# A nanobody against arsenate reductase

The target is arsenate reductase from a Porticoccaceae bacterium.

Target sequence: MDYIYGIKTCDKVKKAVSWLQNNGVEYQYVDLRSKTFDNSKVDDWLRQVGSEQLLNKKSRTWRNLDESITSNIQDSHILSLLVEYPTLIKRPILESSDKLIIDFDEEKYLTFYTKKR

Starting nanobody, numbered sequentially along the chain: QVQLVESGGGLVQAGGSLRLSCAASGRTSSIFSMGWFRQAPGKERDIVAAIKVFIPDTYYADSVKGRFTISRDNAKNTVYLQMNSLKPEDTAVYYCNARRIEPRYGKRVDSWGQGTQVTVSS

The predicted pose of the binder on its target:
């Protein structure tokens, strides 16, 4: 069972879900804003891939952050930041077994599922 | 753990001013909001003002809007409440609050100071 994490209104998340459906992949969608979303997942992802890979610096939320935070951001701030503002999480996140694919890329998805055979 | 230490309370005449301070120490990087609540005898603890850490938006209760100003020194993890045009109705114990994210489970939790008395005489 593979998991795809995102925010329902995000175009990249919709594209990723469509790709998985069209390619017969069994998956479960998990919404990052859901009240039942387990935020310990964010901590796990940070440990696995690091803040640079996970942090969406292109969002309007990032531009609105206090400059004292963004100029010297530390790992201890990142968890609180991403939990408070899920739009700062790069999305979608595809989780398959112990592997993560951050962001949607058709070639990455195709390559991953071809090798999984 | 986060520890909050308030200062600046006291007795002041109506129309006067006071400035409250609250310094946070410990695991302060988990704090996403700081603020002030107050509780008069026999009343519930009510929010007075709050300021967010990452995007510094402020909130004020209607009863204090225009008279009180909250600010934060990010380098010192200290929040201030400047209280002007004080009224007897402002008499209460003022509590510093810090809202934080627990590292495990990403849960929102509150930390509270011991409180500082503000008394406004007519």
């Amino acid at each position: 069972m593979d998991y795809i994490y995102g925010i329902k209104t995000c175009d990249k998340v919709k594209k990723a879900v469509s790709w998985l459906q069209n390619n017969g992949v069994e998956y479960q969608y998990v919404d990052l804003r859901s009240k039942t979303f387990d935020n310990s997942k964010v901590d796990d992802w940070l440990r696995q891939v690091g803040s640079e890979q996970l942090l969406n610096k292109k969002s309007r939320t990032w531009r609105n952050l206090d400059e004292s935070i963004t100029s010297n951001i530390q790992d201890s701030h990142i968890l609180s930041l991403l939990v408070e503002y899920p739009t700062l999480i790069k999305r979608p996140i595809l989780e398959s077994s112990d592997k993560l694919i951050i962001d949607f890329d058709e070639e990455k998805y195709l390559t991953f599922y071809t090798k999984k055979r | 753990q986060v520890q909050l230490v308030e200062s600046g309370g006291g007795l002041v005449q109506a129309g006067g001013s006071l400035r409250l301070s609250c310094a946070a120490s410990g695991r302060t990087s988990s704090i996403f909001s700081m603020g002030w609540f107050r509780q008069a005898p026999g009343k519930e603890r009510d929010i007075v003002a709050a300021i967010k850490v990452f995007i510094p938006d402020t909130y004020y209760a209607d009863s204090v809007k225009g008279r009180f100003t909250i600010s934060r020194d990010n380098a010192k993890n200290t929040v201030y409440l400047q209280m002007n045009s004080l009224k007897p109705e402002d008499t209460a114990v003022y509590y510093c609050n810090a809202r934080r994210i627990e590292p495990r489970y990403g849960k929102r939790v509150d930390s509270w100071g011991q409180g500082t008395q503000v008394t406004v005489s007519s």

All structures here are predictions, and each outcome comes from scoring a modelled interface rather than from measurement.

## S29N and G106I

The binder's S29, in CDR1, hydrogen-bonds to target S76 and rests against S76 and H77. Its G106, in CDR3, only grazes target N39 and V83. With S29N and G106I, predicted affinity rises, and the variant becomes the running best.

N29 hydrogen-bonds to target H77, while I106 covers target N39, S40, D43 and L79. The added contact may outweigh a lost salt bridge between binder K52 and target E84, though neither edit is isolated.

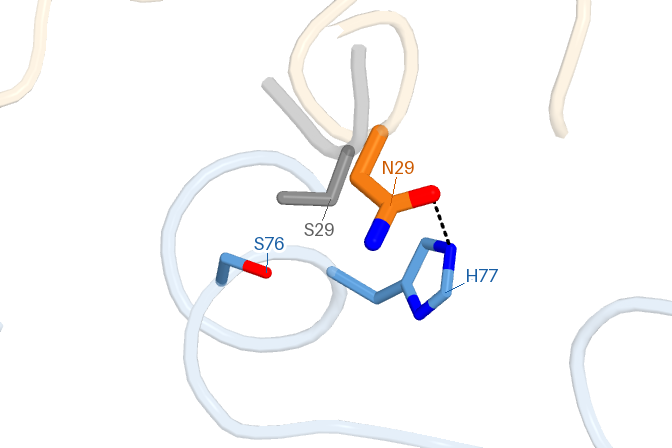
S29N beside target S76 and H77, with the old side chain gray, the new one orange and target residues blue. Only one of the repeated predictions is pictured each time, with dashes for its possible hydrogen bonds; the text goes by what most predictions agree on, which may be fewer bonds.

## F54L and I55K

In CDR2, F54 lies against target I69, S80, L81 and Y85 and shares a backbone hydrogen bond with D66. Binder I55 touches target N64, L65 and Y85. The F54L and I55K variant scores far below the running best.

No reliable pose emerges. Removing a ring and introducing a charge probably both suit this largely hydrophobic patch poorly.

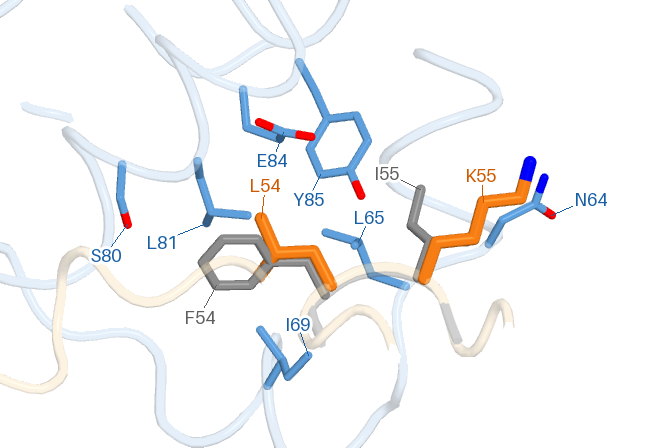
F54L and I55K with target N64, L65, I69, L81 and Y85.

## N29L and F32Y

N29L removes the amide bonded to target H77, and F32Y adds a hydroxyl to a CDR1 ring resting on target E84. Computed binding goes down sharply.

The binder's placement is uncertain, so lost hydrogen bonding is only one possible cause.

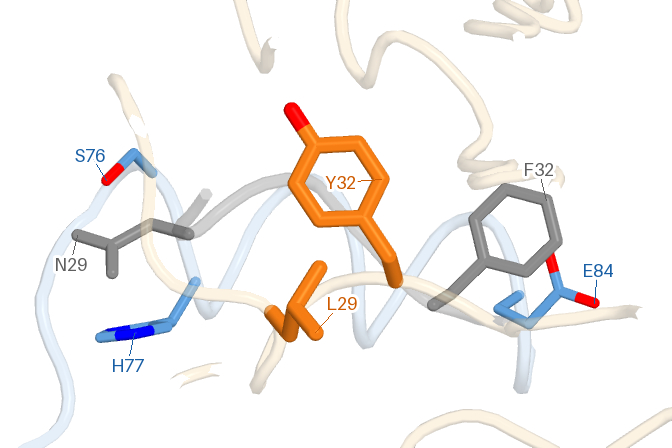
N29L and F32Y overlaid on the earlier pose, near target S76, H77 and E84.

## F32Y and F54Y

Two binder rings gain hydroxyls, one against target E84 and the other in the hydrophobic patch. The variant comes out behind in the prediction.

Both keep their contacts, and Y54 adds a hydrogen bond to target S80. Burying a hydroxyl may cost more in lost hydration than that bond repays.

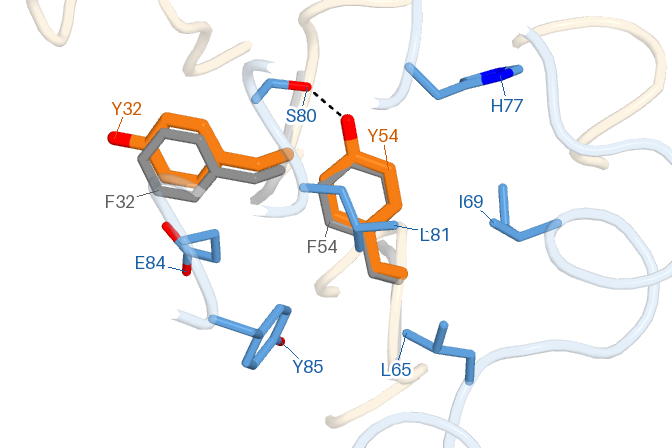
F54Y and F32Y among target I69, S80, L81, E84 and Y85.

## I106T and R108K

I106T puts a smaller, polar residue against target N39, S40, D43 and L79. R108K replaces a CDR3 arginine that salt-bridges to target E84 and hydrogen-bonds to the V83 backbone. Computed binding goes up, and both edits carry forward.

T106 loses only target D43, and K108 merely brushes target V83 and E84. Binder K52 regains its bridge to E84, and binder I101 reaches target L79, so the benefit may be indirect.

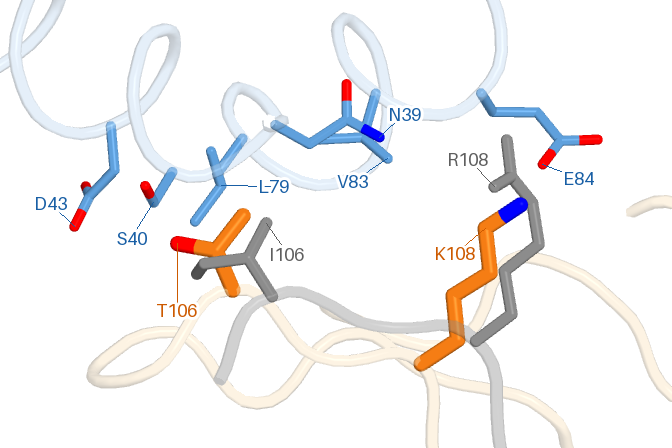
I106T and R108K with target N39, S40, D43, L79, V83 and E84.

## S30N and K52Y

S30N alters a CDR1 residue with a backbone hydrogen bond to target S80, while K52Y removes the CDR2 charge paired with target E84. Predicted affinity falls steeply.

The model finds no convincing arrangement. Tyrosine cannot replace the salt bridge, a plausible cause, although S30N may contribute.

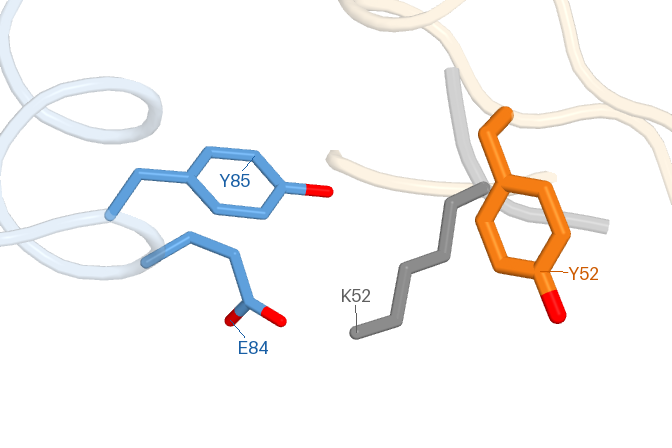
K52Y near target E84 and Y85.

## F54N, I101P and R104S

F54N puts an amide at the hydrophobic patch. In CDR3, I101P replaces a residue touching target L79, S80 and V83, and R104S one with no lasting contact. The variant scores far below the running best.

It has no dependable pose. Lost hydrophobic surface and proline's backbone constraint are both plausible reasons.

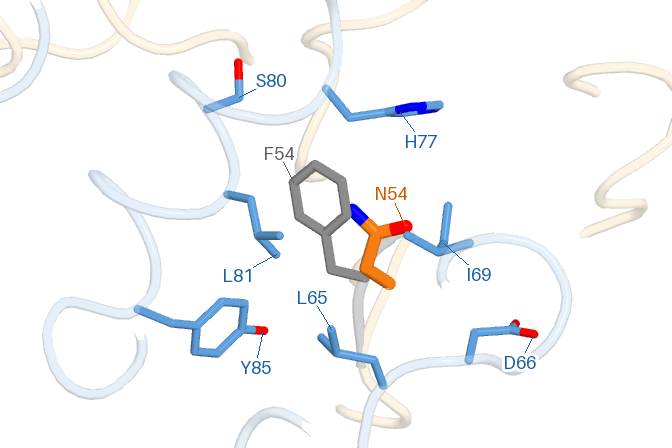
F54N overlaid on the earlier pose, with target D66, I69, S80, L81 and Y85.

## F32Y and I55S

F32Y again modifies the ring on target E84, and I55S shrinks the side chain meeting target N64, L65 and Y85. The pair comes out far behind in the prediction.

The complex is poorly defined. Serine probably covers too little nonpolar surface, though every variant containing Y32 has also fallen behind.

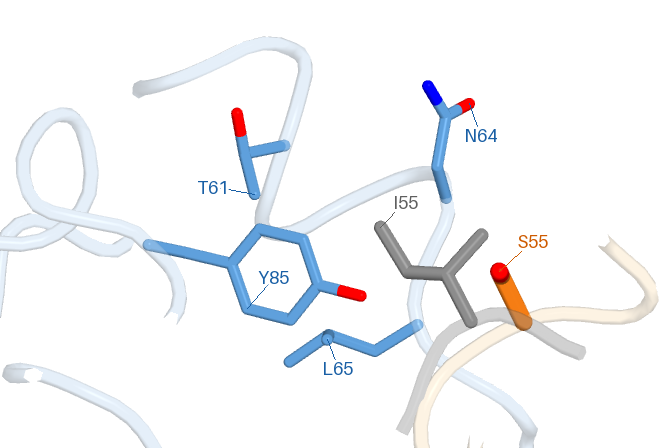
I55S overlaid on the earlier pose, near target T61, N64, L65 and Y85.

## I101V

I101V trims one carbon from the side chain against target L79, S80 and V83. Predicted affinity rises, giving a new running best.

Valine keeps the same partners, and the binder's framework N74 now leans on target S68. This lone edit earns the credit, perhaps through an easier fit, but the contacts do not settle why.

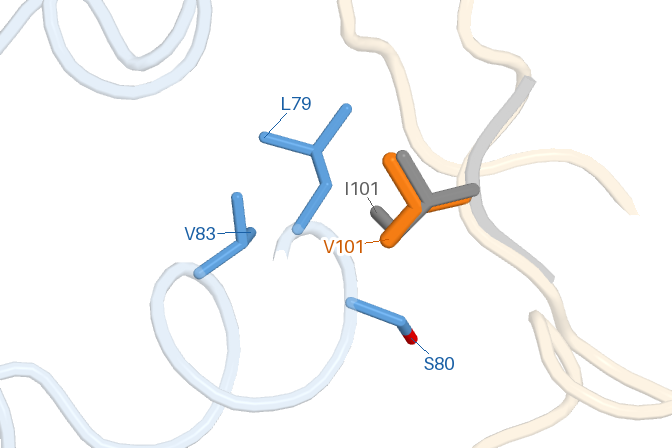
I101V against target L79, S80 and V83.

## F32L, R100Y and E102D

F32L swaps the ring on target E84 for a branched chain. R100Y and E102D change CDR3 residues without steady target partners. The variant scores above the running best and replaces it.

L32 touches target S80 and E84, and F54 reaches target H77, while N74 loses its packing against target S68 and V101 against L79. Y100 and D102 still lack partners. Leucine may fit better, but the CDR3 edits could also shape their loop.

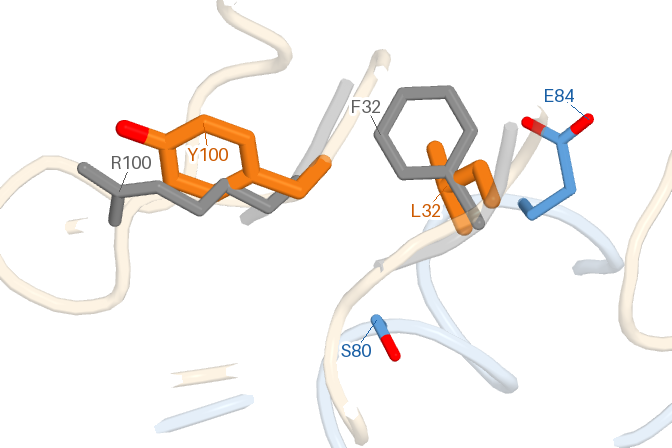
F32L and R100Y, shown with target S80 and E84.

## L32I and T106Q

L32I moves a side-chain branch beside target S80 and E84, and T106Q lengthens the residue on target N39, S40 and L79. Computed binding holds about level, and the running best stays.

I32 loses target S80, Q106 hydrogen-bonds to target D43, and V101 regains target L79. These changes may cancel, or each may matter little.

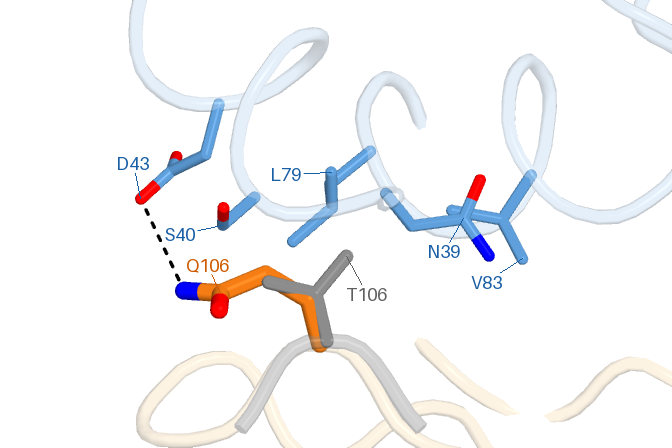
T106Q with target N39, S40, D43, L79 and V83.

## N29S and T106G

Binder N29 now hydrogen-bonds to target Q74, S76 and H77, while T106 covers target N39, S40 and L79. When both revert to their starting residues, predicted affinity falls a long way.

S29 holds only target S76, and G106 makes just a backbone hydrogen bond to target N39. The pair seems too small to cover these sites.

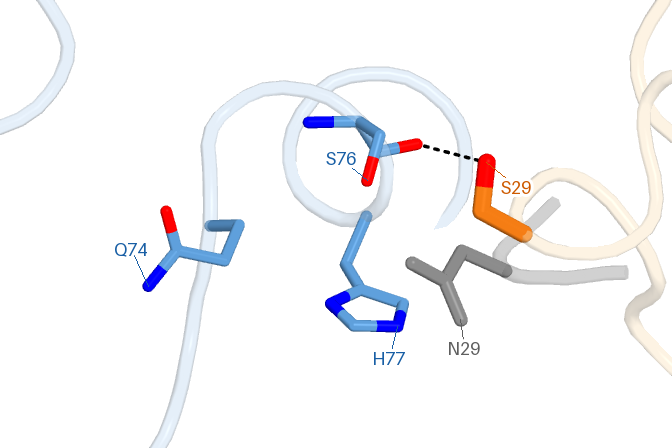
N29S beside target Q74, S76 and H77.

## S33A and T106I

S33A changes a CDR1 residue with no regular target contact, and T106I restores isoleucine against target N39, S40 and L79. The variant scores about even and is not kept.

I106 adds target D43, while F54 loses target S80. Position 106 appears to accept both polar and nonpolar side chains.

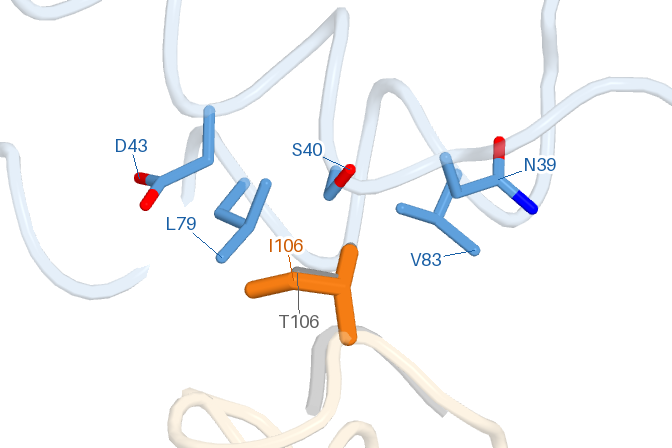
T106I with target N39, S40, D43, L79 and V83.

## N29D and F54V

N29D charges the residue bonded to target Q74, S76 and H77, and F54V removes the ring from the hydrophobic patch. Computed binding goes down heavily.

No trustworthy pose results. Valine probably cannot span the patch, and aspartate lacks asparagine's side-chain hydrogen-bond donor.

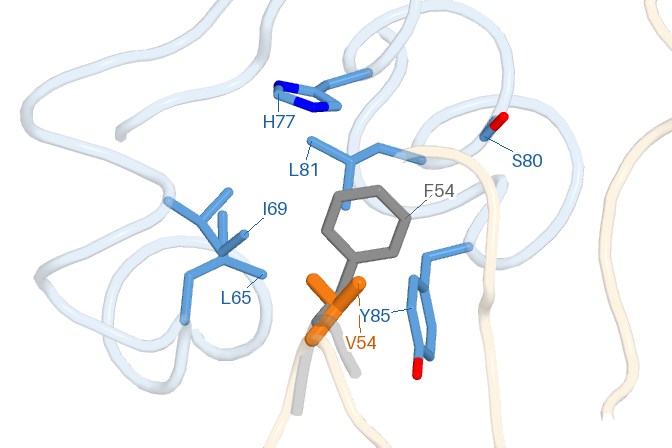
F54V among target L65, I69, H77, S80, L81 and Y85.

## S30T, L32P and K108R

Binder S30 now skims target S76 and S80, L32 rests on target S80 and E84, and K108 salt-bridges to E84. With S30T, L32P and K108R, the variant comes out far behind in the prediction.

Its placement is unresolved. Arginine paired with target E84 earlier, so proline distorting CDR1 is a likelier, though unproven, cause.

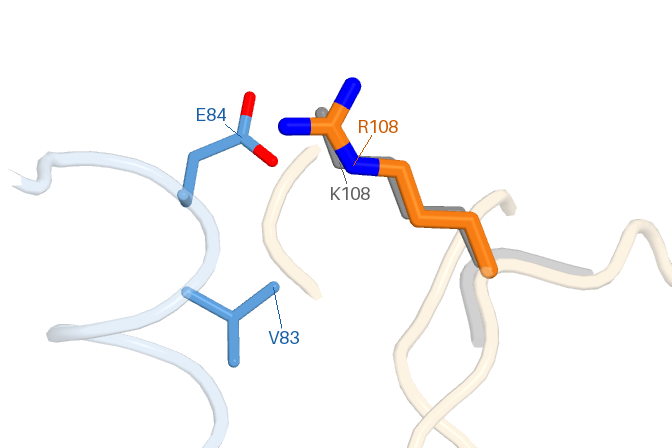
K108R near target V83 and E84.

## N29S, V101I and T106G

These reversions affect N29 at target Q74, S76 and H77, V101 at target S80 and V83, and T106 at target N39, S40 and L79. The variant scores far below the running best.

I101 keeps valine's partners, but S29 hydrogen-bonds only to the target's S76 backbone, and G106 scarcely reaches the surface. This again suggests that position 29, 106 or both matter.

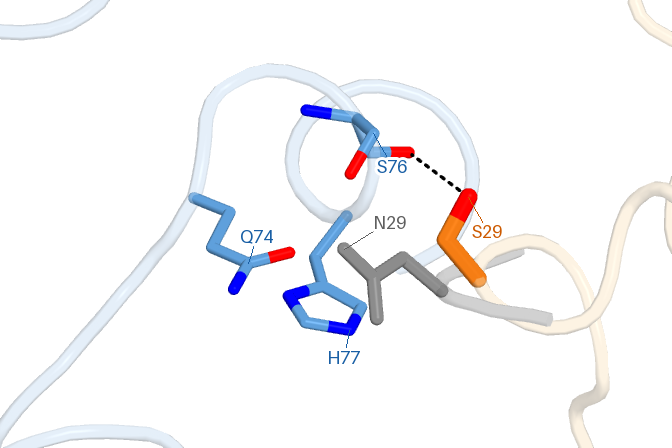
N29S with target Q74, S76 and H77.

## N29D and T106K

N29D brings a negative charge to target Q74, S76 and H77, and T106K a positive one to target N39, S40 and L79. Predicted affinity falls.

K106 gains a salt bridge to target D43 and a backbone hydrogen bond to N39, but D29 loses the bonds to target Q74 and H77. The new ion pair may not repay the missing amide.

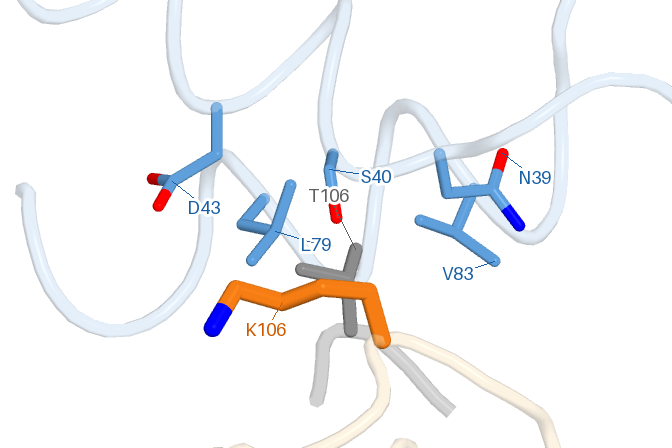
T106K beside target N39, S40, D43, L79 and V83.

## L32H, F54Y and T106D

L32H adds polarity against target S80 and E84, F54Y adds a hydroxyl at the hydrophobic patch, and T106D charges the residue on target N39, S40 and L79. Computed binding goes down by a wide margin.

The model cannot place this variant reliably. Repulsion from target D43 may compound the cost of burying polar groups.

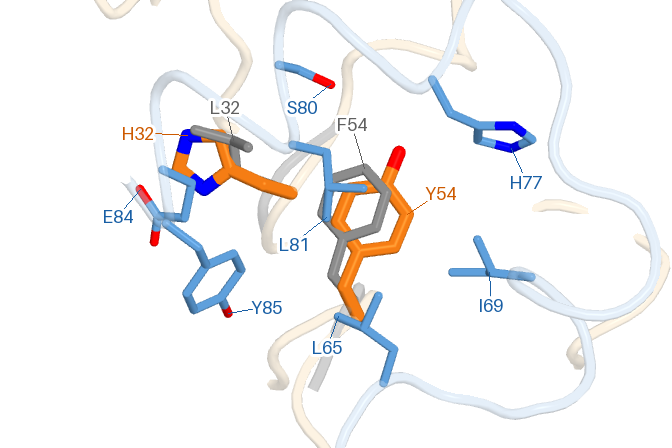
F54Y and L32H overlaid on the earlier pose, with target I69, S80, L81, E84 and Y85.

## What the target asks of a binder

The best design carries S29N, F32L, R100Y, I101V, E102D, G106T and R108K. Its computed binding is far above the start's, with moderate confidence in the modelled interface.

Final sequence: QVQLVESGGGLVQAGGSLRLSCAASGRTNSILSMGWFRQAPGKERDIVAAIKVFIPDTYYADSVKGRFTISRDNAKNTVYLQMNSLKPEDTAVYYCNARYVDPRYTKKVDSWGQGTQVTVSS

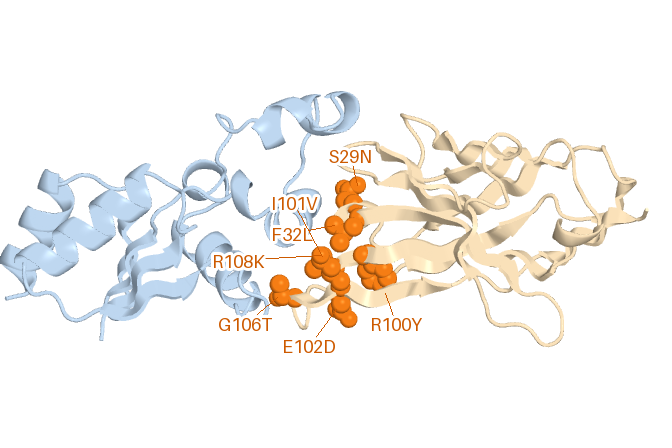
The final complex, with the target pale blue, the binder pale orange and side chains that differ from the start as orange spheres.

The predictions favor binder F54 and I55 on the hydrophobic patch around target L65, I69, L81 and Y85, and a neutral amide at binder position 29 for target Q74, S76 and H77. Modest aliphatic residues, L32 and V101, suit the target helix bearing S80, V83 and E84, with a binder lysine nearby to pair with E84. Binder position 106 appears to need a side chain reaching target N39, S40 and L79, and threonine, isoleucine and glutamine all serve.

The predictions disfavor variants that replace F54 or K52, make I55 polar, put tyrosine at 32, introduce proline at 32 or 101, or shrink 29 and 106 together. Only I101V is tested alone, so the other preferences are inferences from combined edits.